# Shaping a minibinder for ribosomal RNA large subunit methyltransferase H

The site on bacterial ribosomal RNA large subunit methyltransferase H poses a problem of mixed chemistry. Aromatic and aliphatic side chains lie alongside acidic and basic ones, so a binder has to cover oily surface without cutting charges off from water or a partner.

Target sequence: MKVHIVAVGKLKNGYVAEGVKDYYERIKHYIPITMVETKQENPFNMTTKEGFHIVLDAQGKLMTSEEFASFIEDLLTTQSNDVYFYIGGPEGFSEAFKNNAQMRISLSLMTFPHELARLFFLEQLYRALTIIKGEKYHK

Starting minibinder, 79 residues: SNPNAPLPPEIQAEFRRLLRRLQRKYANAPPEYQAALRIAGRLFRRRSRIQFLRDVIAIPGFPPEFKRDLRELLRIAKR

Modelled complex:
């Protein structure tokens, strides 16, 4: 099982691109992961790729860092298909796109500029993986 | 002095001390508070530390107290 980050839009801010790359490389240490940028506001991956599709959406199921870590751990242990996380661009996703996903989740009640949303998501994914590994080391 | 230059070691230590205090202060806050502080910690030796803090302070929705705390980090980052 591989995790795919499908993000809409290019990163134009240098420190954001640098931070995203840094967290991405750290995450690769824990799990098989890819990240792709797309110009498609509502990426075709949702309907053309077999997998478990998750949209980041401010109105989705709100999770704490610990809940997100448990969620990631459950995916890694139970999903045989690849997992896709979708991070929207400045325009966001259509309701039709979001309704096609297996899940809609939120890691914050706040609305972020889209580049910072991508950076914060990767930080939270890395945090989730460190929580998971800490639990495994103690057991 | 050049605000884009790396921070001197003693100012880096001051930044880290405040950062650690803030991480404790906001330990039970929503994830975005800790994300902002952890990212600030990763960027503070880089020239971009100032722009990151400015951008985070500008995000609507963070309460005034957290923005004041980030402005303190920013003040140290500009020294």
């Amino acid at each position: 099982m591989k995790v795919h980050i499908v993000a809409v839009g290019k990163l134009k801010n240098g420190y954001v691109a640098e931070g995203v790359k840094d967290y991405y490389e750290r995450i690769k240490h824990y799990i098989p992961i890819t990240m792709v940028e797309t110009k498609q506001e509502n990426p075709f991956n949702m309907t053309t790729k077999e997998g478990f599709h998750i949209v980041l959406d401010a109105q989705g199921k709100l999770m704490t860092s610990e809940e997100f870590a448990s969620f990631i751990e459950d995916l890694l242990t139970t999903q045989s298909n690849d997992v896709y996380f979708y991070i929207g661009g400045p325009e966001g996703f259509s309701e039709a796109f979001k309704n096609n996903a297996q899940m809609r989740i939120s890691l914050s009640l706040m609305t972020f500029p889209h580049e910072l949303a991508r950076l914060f998501f990767l930080e939270q994914l890395y945090r989730a993986l460190t929580i998971i590994k800490g639990e495994k080391y103690h057991k | 002095s050049n605000p884009n230059a790396p921070l001197p070691p003693e100012i880096q230590a001051e930044f880290r001390r405040l950062l650690r205090r803030l991480q404790r202060k906001y330990a039970n806050a929503p994830p975005e508070y800790q994300a902002a502080l952890r990212i600030a910690g990763r960027l503070f030796r880089r020239r971009s530390r100032i722009q990151f803090l400015r951008d985070v302070i500008a995000i609507p929705g963070f309460p005034p107290e957290f923005k004041r705390d980030l402005r303190e980090l920013l003040r140290i980052a500009k020294r």

All structures and outcomes here are model predictions, and none comes from an experiment. Each variant makes one edit to the best design so far and is compared with it.

## 1. E32R

What happens when E32R reverses a charge in the binder's second helix?

Prediction: The effect is about neutral, and the starting design stays. Like the glutamate, arginine hydrogen-bonds to target Ser108 and touches Phe112, though it loses Met110. Elsewhere, binder Arg42 trades its salt bridge with target Asp22 for a hydrogen bond to Tyr23. Gains and losses may cancel.

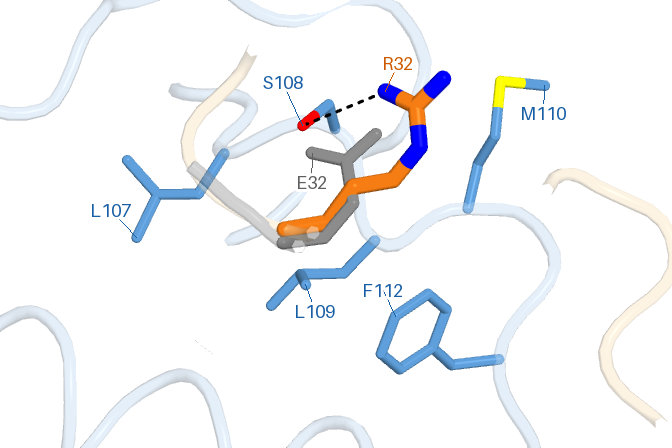
E32R near target Ser108, Met110 and Phe112, with the old side chain gray, the new one orange and target residues blue. In every panel, a dashed line is a polar contact in that particular model; the discussion ignores those that don't recur across predictions.

## 2. R42F

How does an aromatic ring fare farther along that helix, with R42F?

Prediction: Little changes, so the binder keeps Arg42. The arginine forms a salt bridge with target Asp22 and lies against Tyr23 and the like-charged Arg26. Phenylalanine touches all three, plus Lys139. Giving up an attraction may be offset by relief from a repulsion.

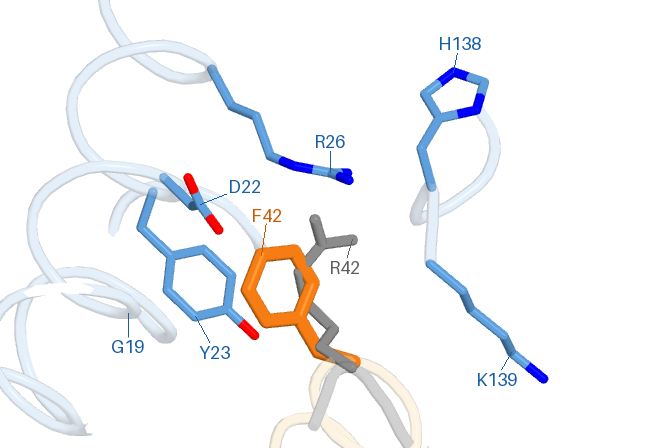
R42F beside target Asp22, Tyr23, Arg26 and Lys139.

## 3. P60I

What does P60I do in the loop after the binder's third helix?

Prediction: The effect is strongly positive, and P60I is carried forward. Neither proline nor isoleucine makes steady contact with the target here, so direct packing does not explain it. Elsewhere, target Glu18 gains contact with binder Leu43 and hydrogen bonds to the backbone of binder Phe44 and Arg45, while the binder's Arg42 salt bridge is lost. Proline restricts the backbone, and replacing it may let the binder settle differently.

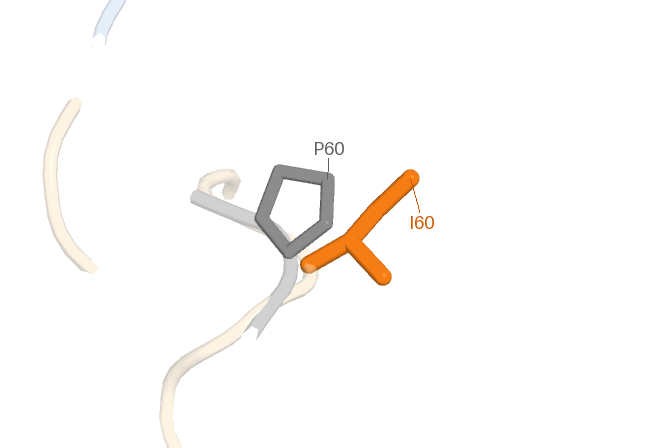
P60I, with no target residue near enough to draw.

## 4. Q51N

Q51N shortens an amide side chain in the binder's third helix. What follows?

Prediction: A large negative effect keeps the edit out. Binder Gln51 rests against target Tyr15, whereas the asparagine variant cannot be placed confidently on the target. Glutamine's extra methylene may be needed to reach the ring.

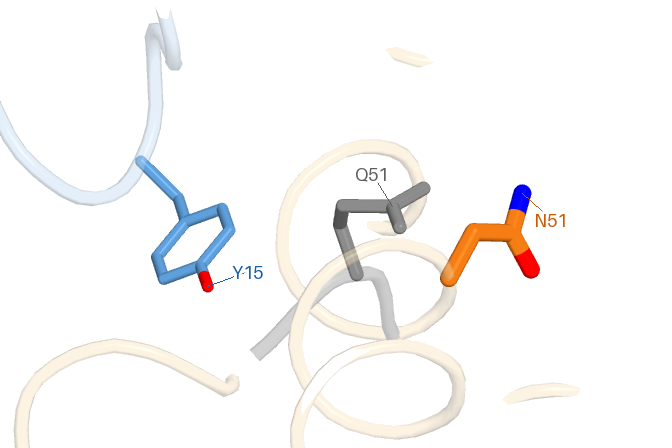
Q51N laid onto the earlier design's pose, beside target Tyr15.

## 5. I59L

How does I59L, an exchange of isomers late in the third helix, turn out?

Prediction: It is strongly negative and is not kept. Binder Ile59 contacts target Met110, Phe112 and Pro113, but with leucine no reliable arrangement of the complex emerges. The two share size and oiliness, so branching may matter, though the contacts do not show how.

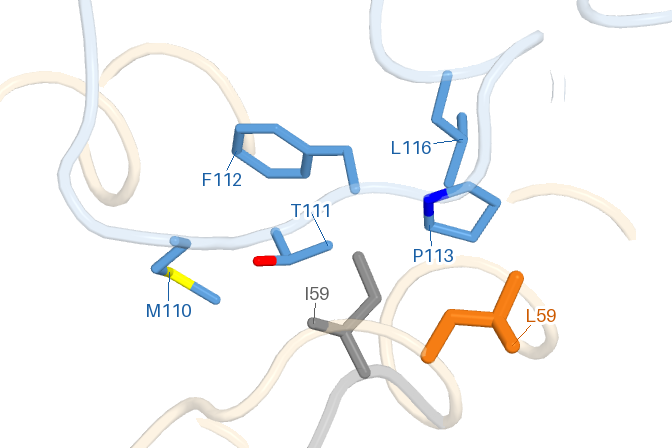
I59L overlaid on the earlier pose, near target Met110, Phe112 and Pro113.

## 6. S48L

What comes of S48L, which puts an oily side chain early in the third helix?

Prediction: The effect is large and negative, so serine stays. Binder Ser48 touches target Tyr15 and hydrogen-bonds to Glu18. Leucine touches both, and Gly14 too, but cannot form that bond. Binder Arg45 also loses target Glu18, and binder Phe52 loses target Leu119. The added packing seems a poor exchange for the hydrogen bond.

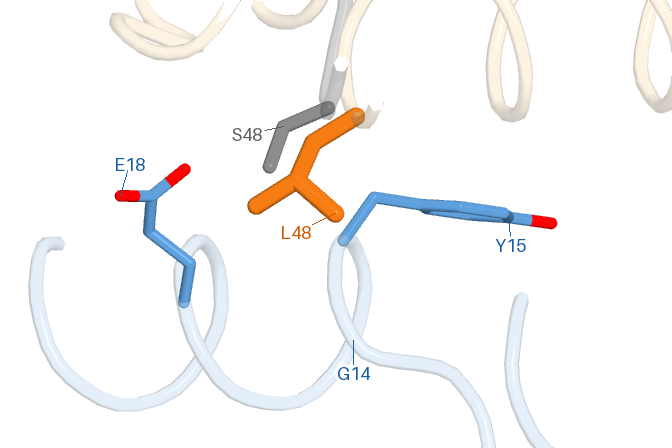
S48L with target Gly14, Tyr15 and Glu18.

## 7. F62T

What is the effect of F62T, in the loop before the binder's fourth helix?

Prediction: It is negative, and the edit is dropped. Binder Phe62 lies against target Met110, which the smaller threonine only grazes. Aromatic rings pair well with methionine's sulfur-containing side chain, and losing that cover probably accounts for the cost.

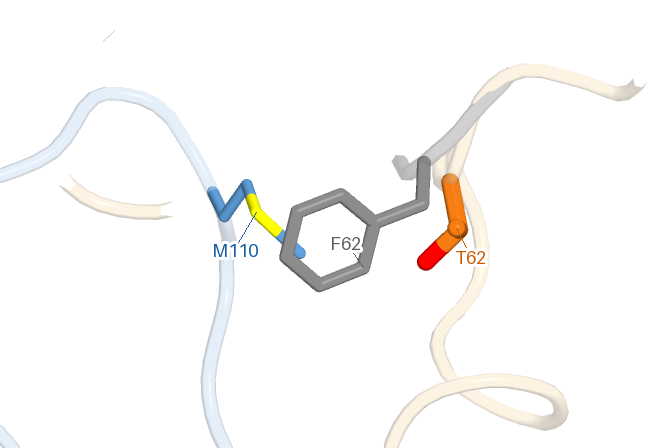
F62T next to target Met110.

## 8. S48R

How does a long, basic side chain fare at binder position 48, with S48R?

Prediction: The result is strongly negative, and serine remains. Arginine lies along target Gly14, Tyr15 and Glu18, replacing serine's hydrogen bond to Glu18 with a salt bridge. As with leucine, binder Arg45 parts from target Glu18 and binder Phe52 from target Leu119. A charge pair apparently does not make up for a disturbed local fit.

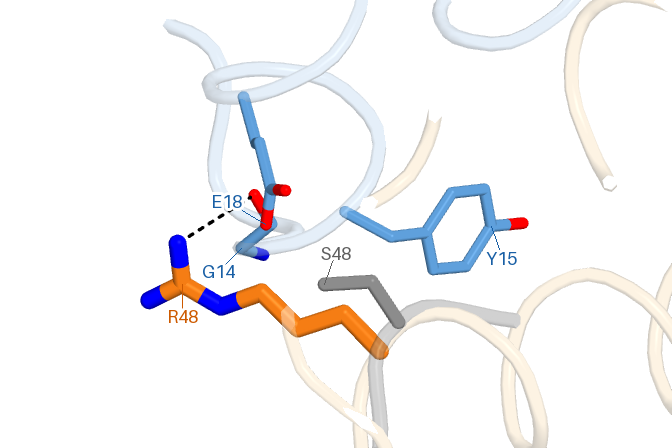
S48R among target Gly14, Tyr15 and Glu18.

## 9. F52S

F52S swaps a ring for a small polar group midway along the third helix. How does the variant do?

Prediction: It shows a large negative effect and is set aside. Binder Phe52 nestles among target Tyr15, Leu116, Leu119 and Phe120, and with serine the binder's placement becomes uncertain. Serine probably leaves this hydrophobic patch unfilled.

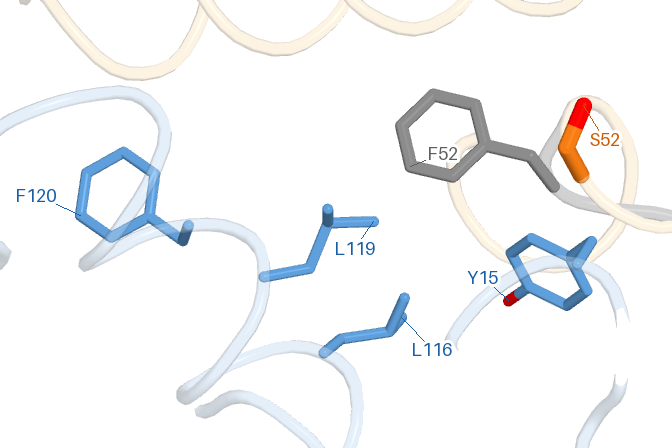
F52S facing target Tyr15, Leu116, Leu119 and Phe120.

## 10. S48H

What happens when S48H brings an imidazole ring to binder position 48?

Prediction: The effect is roughly neutral, and the best design so far keeps serine. Histidine touches target Gly14, Tyr15 and Glu18 and, like serine, hydrogen-bonds to Glu18. Binder Arg45 again loses that glutamate, but binder Phe52 stays on target Leu119, and binder Gln34 gains a hydrogen bond to target Arg127. A larger residue thus seems acceptable if it preserves the hydrogen bond and the neighboring hydrophobic packing.

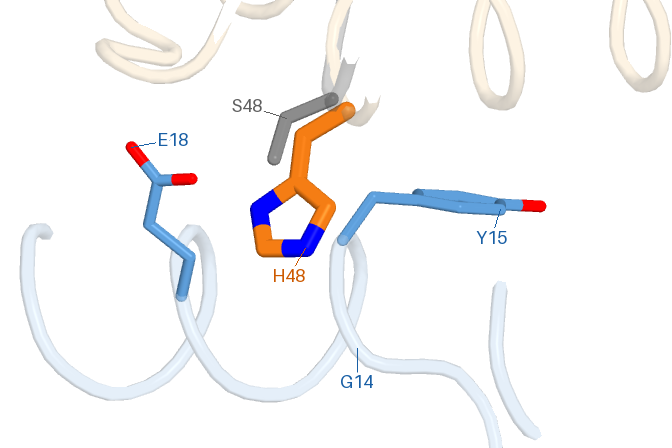
S48H alongside target Gly14, Tyr15 and Glu18.

## 11. E65R

What does the charge reversal E65R do in the binder's fourth helix?

Prediction: Its effect is strongly negative, so glutamate is retained. Binder Glu65 has no steady partner on the target, yet the arginine variant yields no dependable model of the complex. The contacts do not explain this. A change in the binder's own fold or charge balance is one possibility.

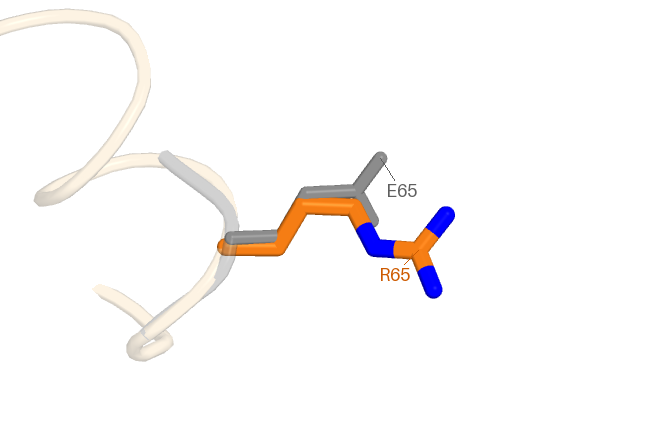
E65R laid onto the earlier pose, with no target residue close enough to show.

## 12. A35K

How does the design respond to A35K, in its second helix?

Prediction: The effect is large and negative, and alanine stays. Binder Ala35 sits against target Phe120 and Glu123. Lysine could in principle pair with that glutamate, but the variant finds no well-defined position on the target. There may be too little room for a long side chain.

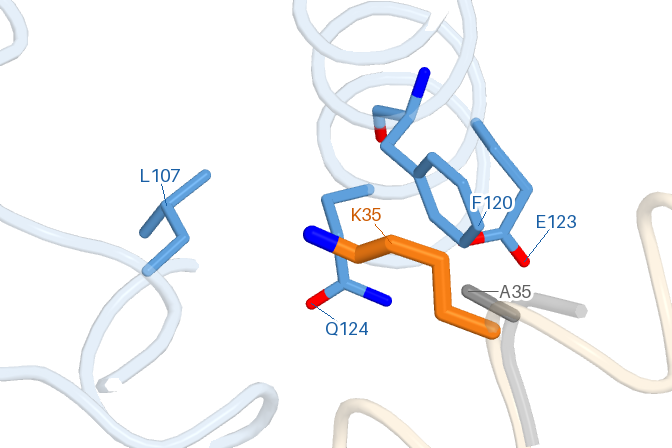
A35K superposed on the earlier pose, near target Phe120, Glu123 and Gln124.

## 13. F52M

What results from F52M, which trades the third helix's ring for a flexible hydrophobic chain?

Prediction: A strongly negative effect leaves phenylalanine in place. The ring spans target Tyr15, Leu116, Leu119 and Phe120, while the methionine variant cannot be positioned with confidence. Together with F52S, this suggests that the patch needs the ring's breadth and rigidity as well as its oiliness.

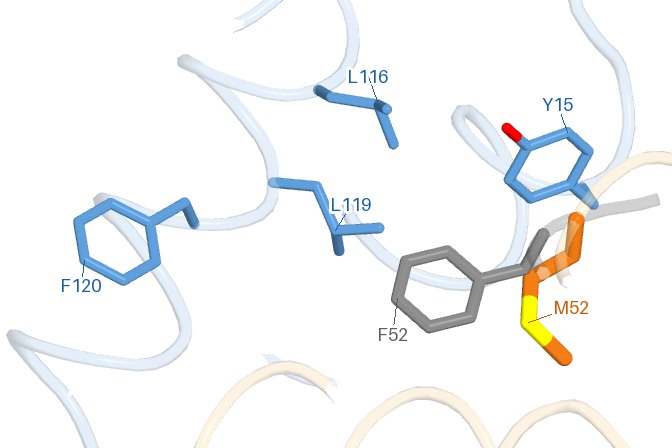
F52M with target Tyr15, Leu116, Leu119 and Phe120.

## 14. S48N

How does a small amide do at binder position 48, with S48N?

Prediction: The effect is strongly negative, and the edit is discarded. Asparagine keeps the contact with target Tyr15 but not the hydrogen bond to Glu18. That glutamate also loses its contact with binder Leu43 and its bonds to the backbone of binder Phe44 and Arg45. Polarity alone seems insufficient: the donor probably needs a geometry that serine and histidine can reach.

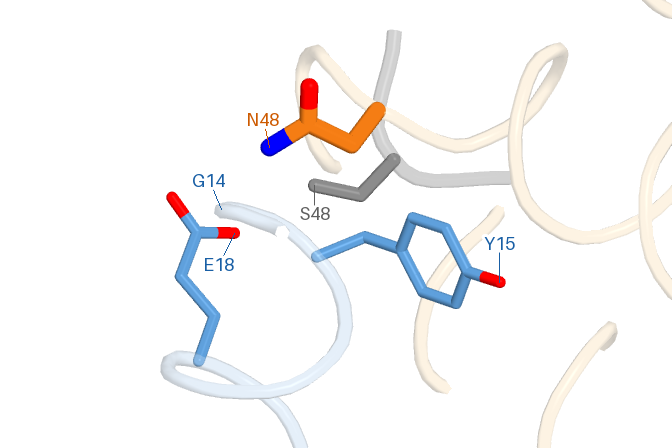
S48N near target Gly14, Tyr15 and Glu18.

## 15. A35Y

What follows when A35Y puts an aromatic ring in the second helix?

Prediction: This variant has a large negative effect and is not carried forward. Tyrosine adds target Phe112 and Leu119 to alanine's partners, Phe120 and Glu123, but the binder shifts. Binder Ile39 loses target Phe120 and Glu123, and binder Arg42 loses its packing against target Arg26. As with lysine, bulk here appears to prevent the helix from seating closely.

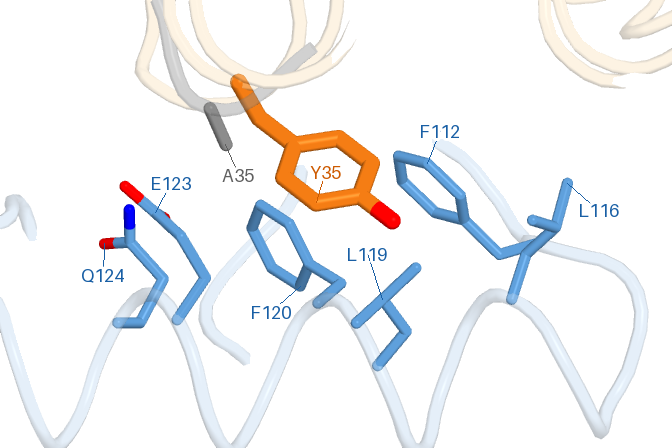
A35Y among target Phe112, Leu119, Phe120 and Glu123.

## 16. E32R

What does E32R do in a binder that now carries P60I?

Prediction: Here the effect is strongly negative, so glutamate stays. Binder Glu32 hydrogen-bonds to target Ser108 and touches Met110 and Phe112, while the arginine variant has no trustworthy placement. The same edit is neutral in the starting design, so its effect depends on the surrounding sequence, for reasons the contacts leave open.

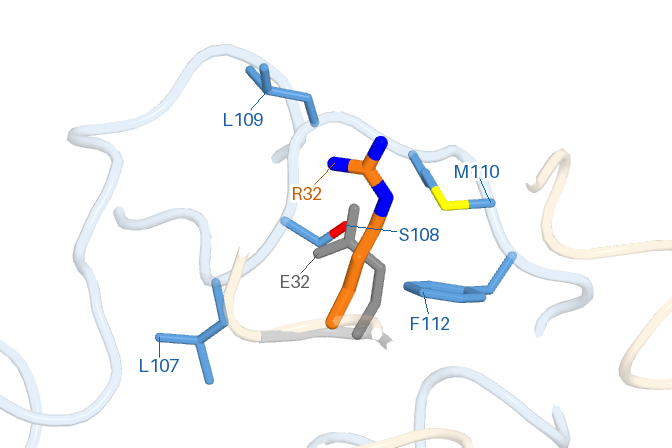
E32R overlaid on the earlier pose, beside target Ser108, Met110 and Phe112.

## 17. I59K

I59K places a charge late in the third helix. How does the variant fare?

Prediction: The effect is positive, making this the best design so far. Isoleucine touches target Met110, Phe112 and Pro113, and lysine keeps only Pro113. However, binder Tyr33 and Ile60 now reach target Met110, and binder Arg42 regains its salt bridge with target Asp22, although binder Glu32 loses target Phe112. The benefit may come from these rearrangements more than from lysine's own contact.

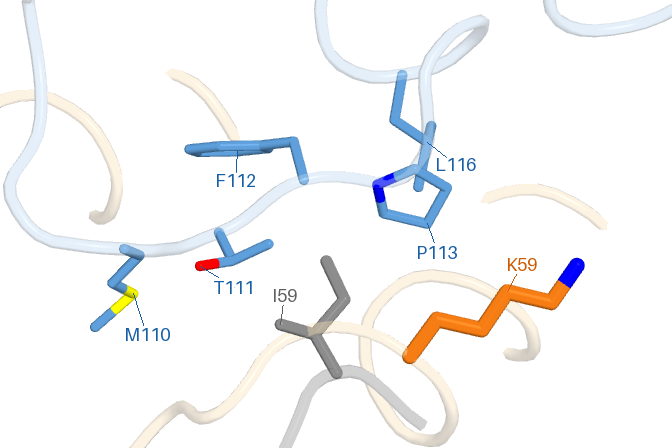
I59K near target Met110, Phe112 and Pro113.

## 18. D55L

What happens when D55L replaces an acid in the third helix with a hydrophobic side chain?

Prediction: The negative effect is large, and aspartate is kept. Binder Asp55 both touches and hydrogen-bonds to target Tyr15. Leucine touches Tyr15 and Leu116 but gives up the bond. Even a new salt bridge between binder Arg38 and target Glu123 does not compensate, suggesting that the tyrosine needs a polar partner.

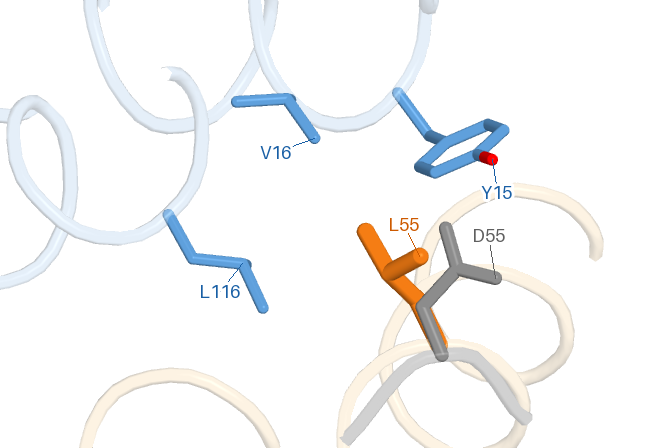
D55L beside target Tyr15, Val16 and Leu116.

## The resulting design

The best design overall carries P60I and I59K, and the predicted effect relative to the start is strongly positive.

Final sequence: SNPNAPLPPEIQAEFRRLLRRLQRKYANAPPEYQAALRIAGRLFRRRSRIQFLRDVIAKIGFPPEFKRDLRELLRIAKR

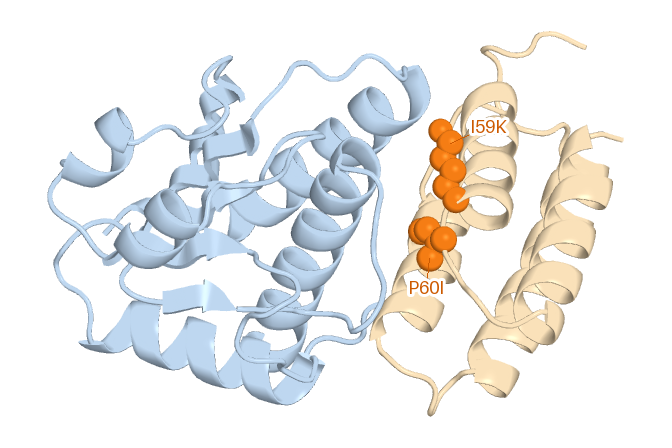
The whole final complex, with the target pale blue, the binder pale orange and side chains that differ from the start as orange spheres.

## What this target wants from a binder

The predictions favor a closely fitted hydrophobic center. Binder Phe52 supplies a ring for target Tyr15, Leu116, Leu119 and Phe120, while a small Ala35 appears to let binder Ile39 lie against target Phe120 and Glu123. In the binder's loop, isoleucine is preferred to proline at position 60, and in the final model it contacts target Met110, Phe112, Leu116 and Phe120. Binder Phe62 also covers target Met110, and lysine is the best of the residues tried at binder position 59.

Around that center, the predictions favor well-placed polar side chains. Binder Gln51 rests on target Tyr15, and binder Asp55 hydrogen-bonds to it. Target Glu18 is best served by serine or histidine at binder position 48, with help from the neighboring loop backbone. Binder position 42 is more forgiving, accepting arginine or phenylalanine in the starting design.

The predictions disfavor bulk at binder position 35, loss of the rings at 52 and 62, a shorter amide at 51, and leucine at 55 or 59. They also weigh against leucine, arginine or asparagine at 48 and, with P60I present, arginine at 32 or 65. On this modelled surface, a new contact is worth judging by what it displaces.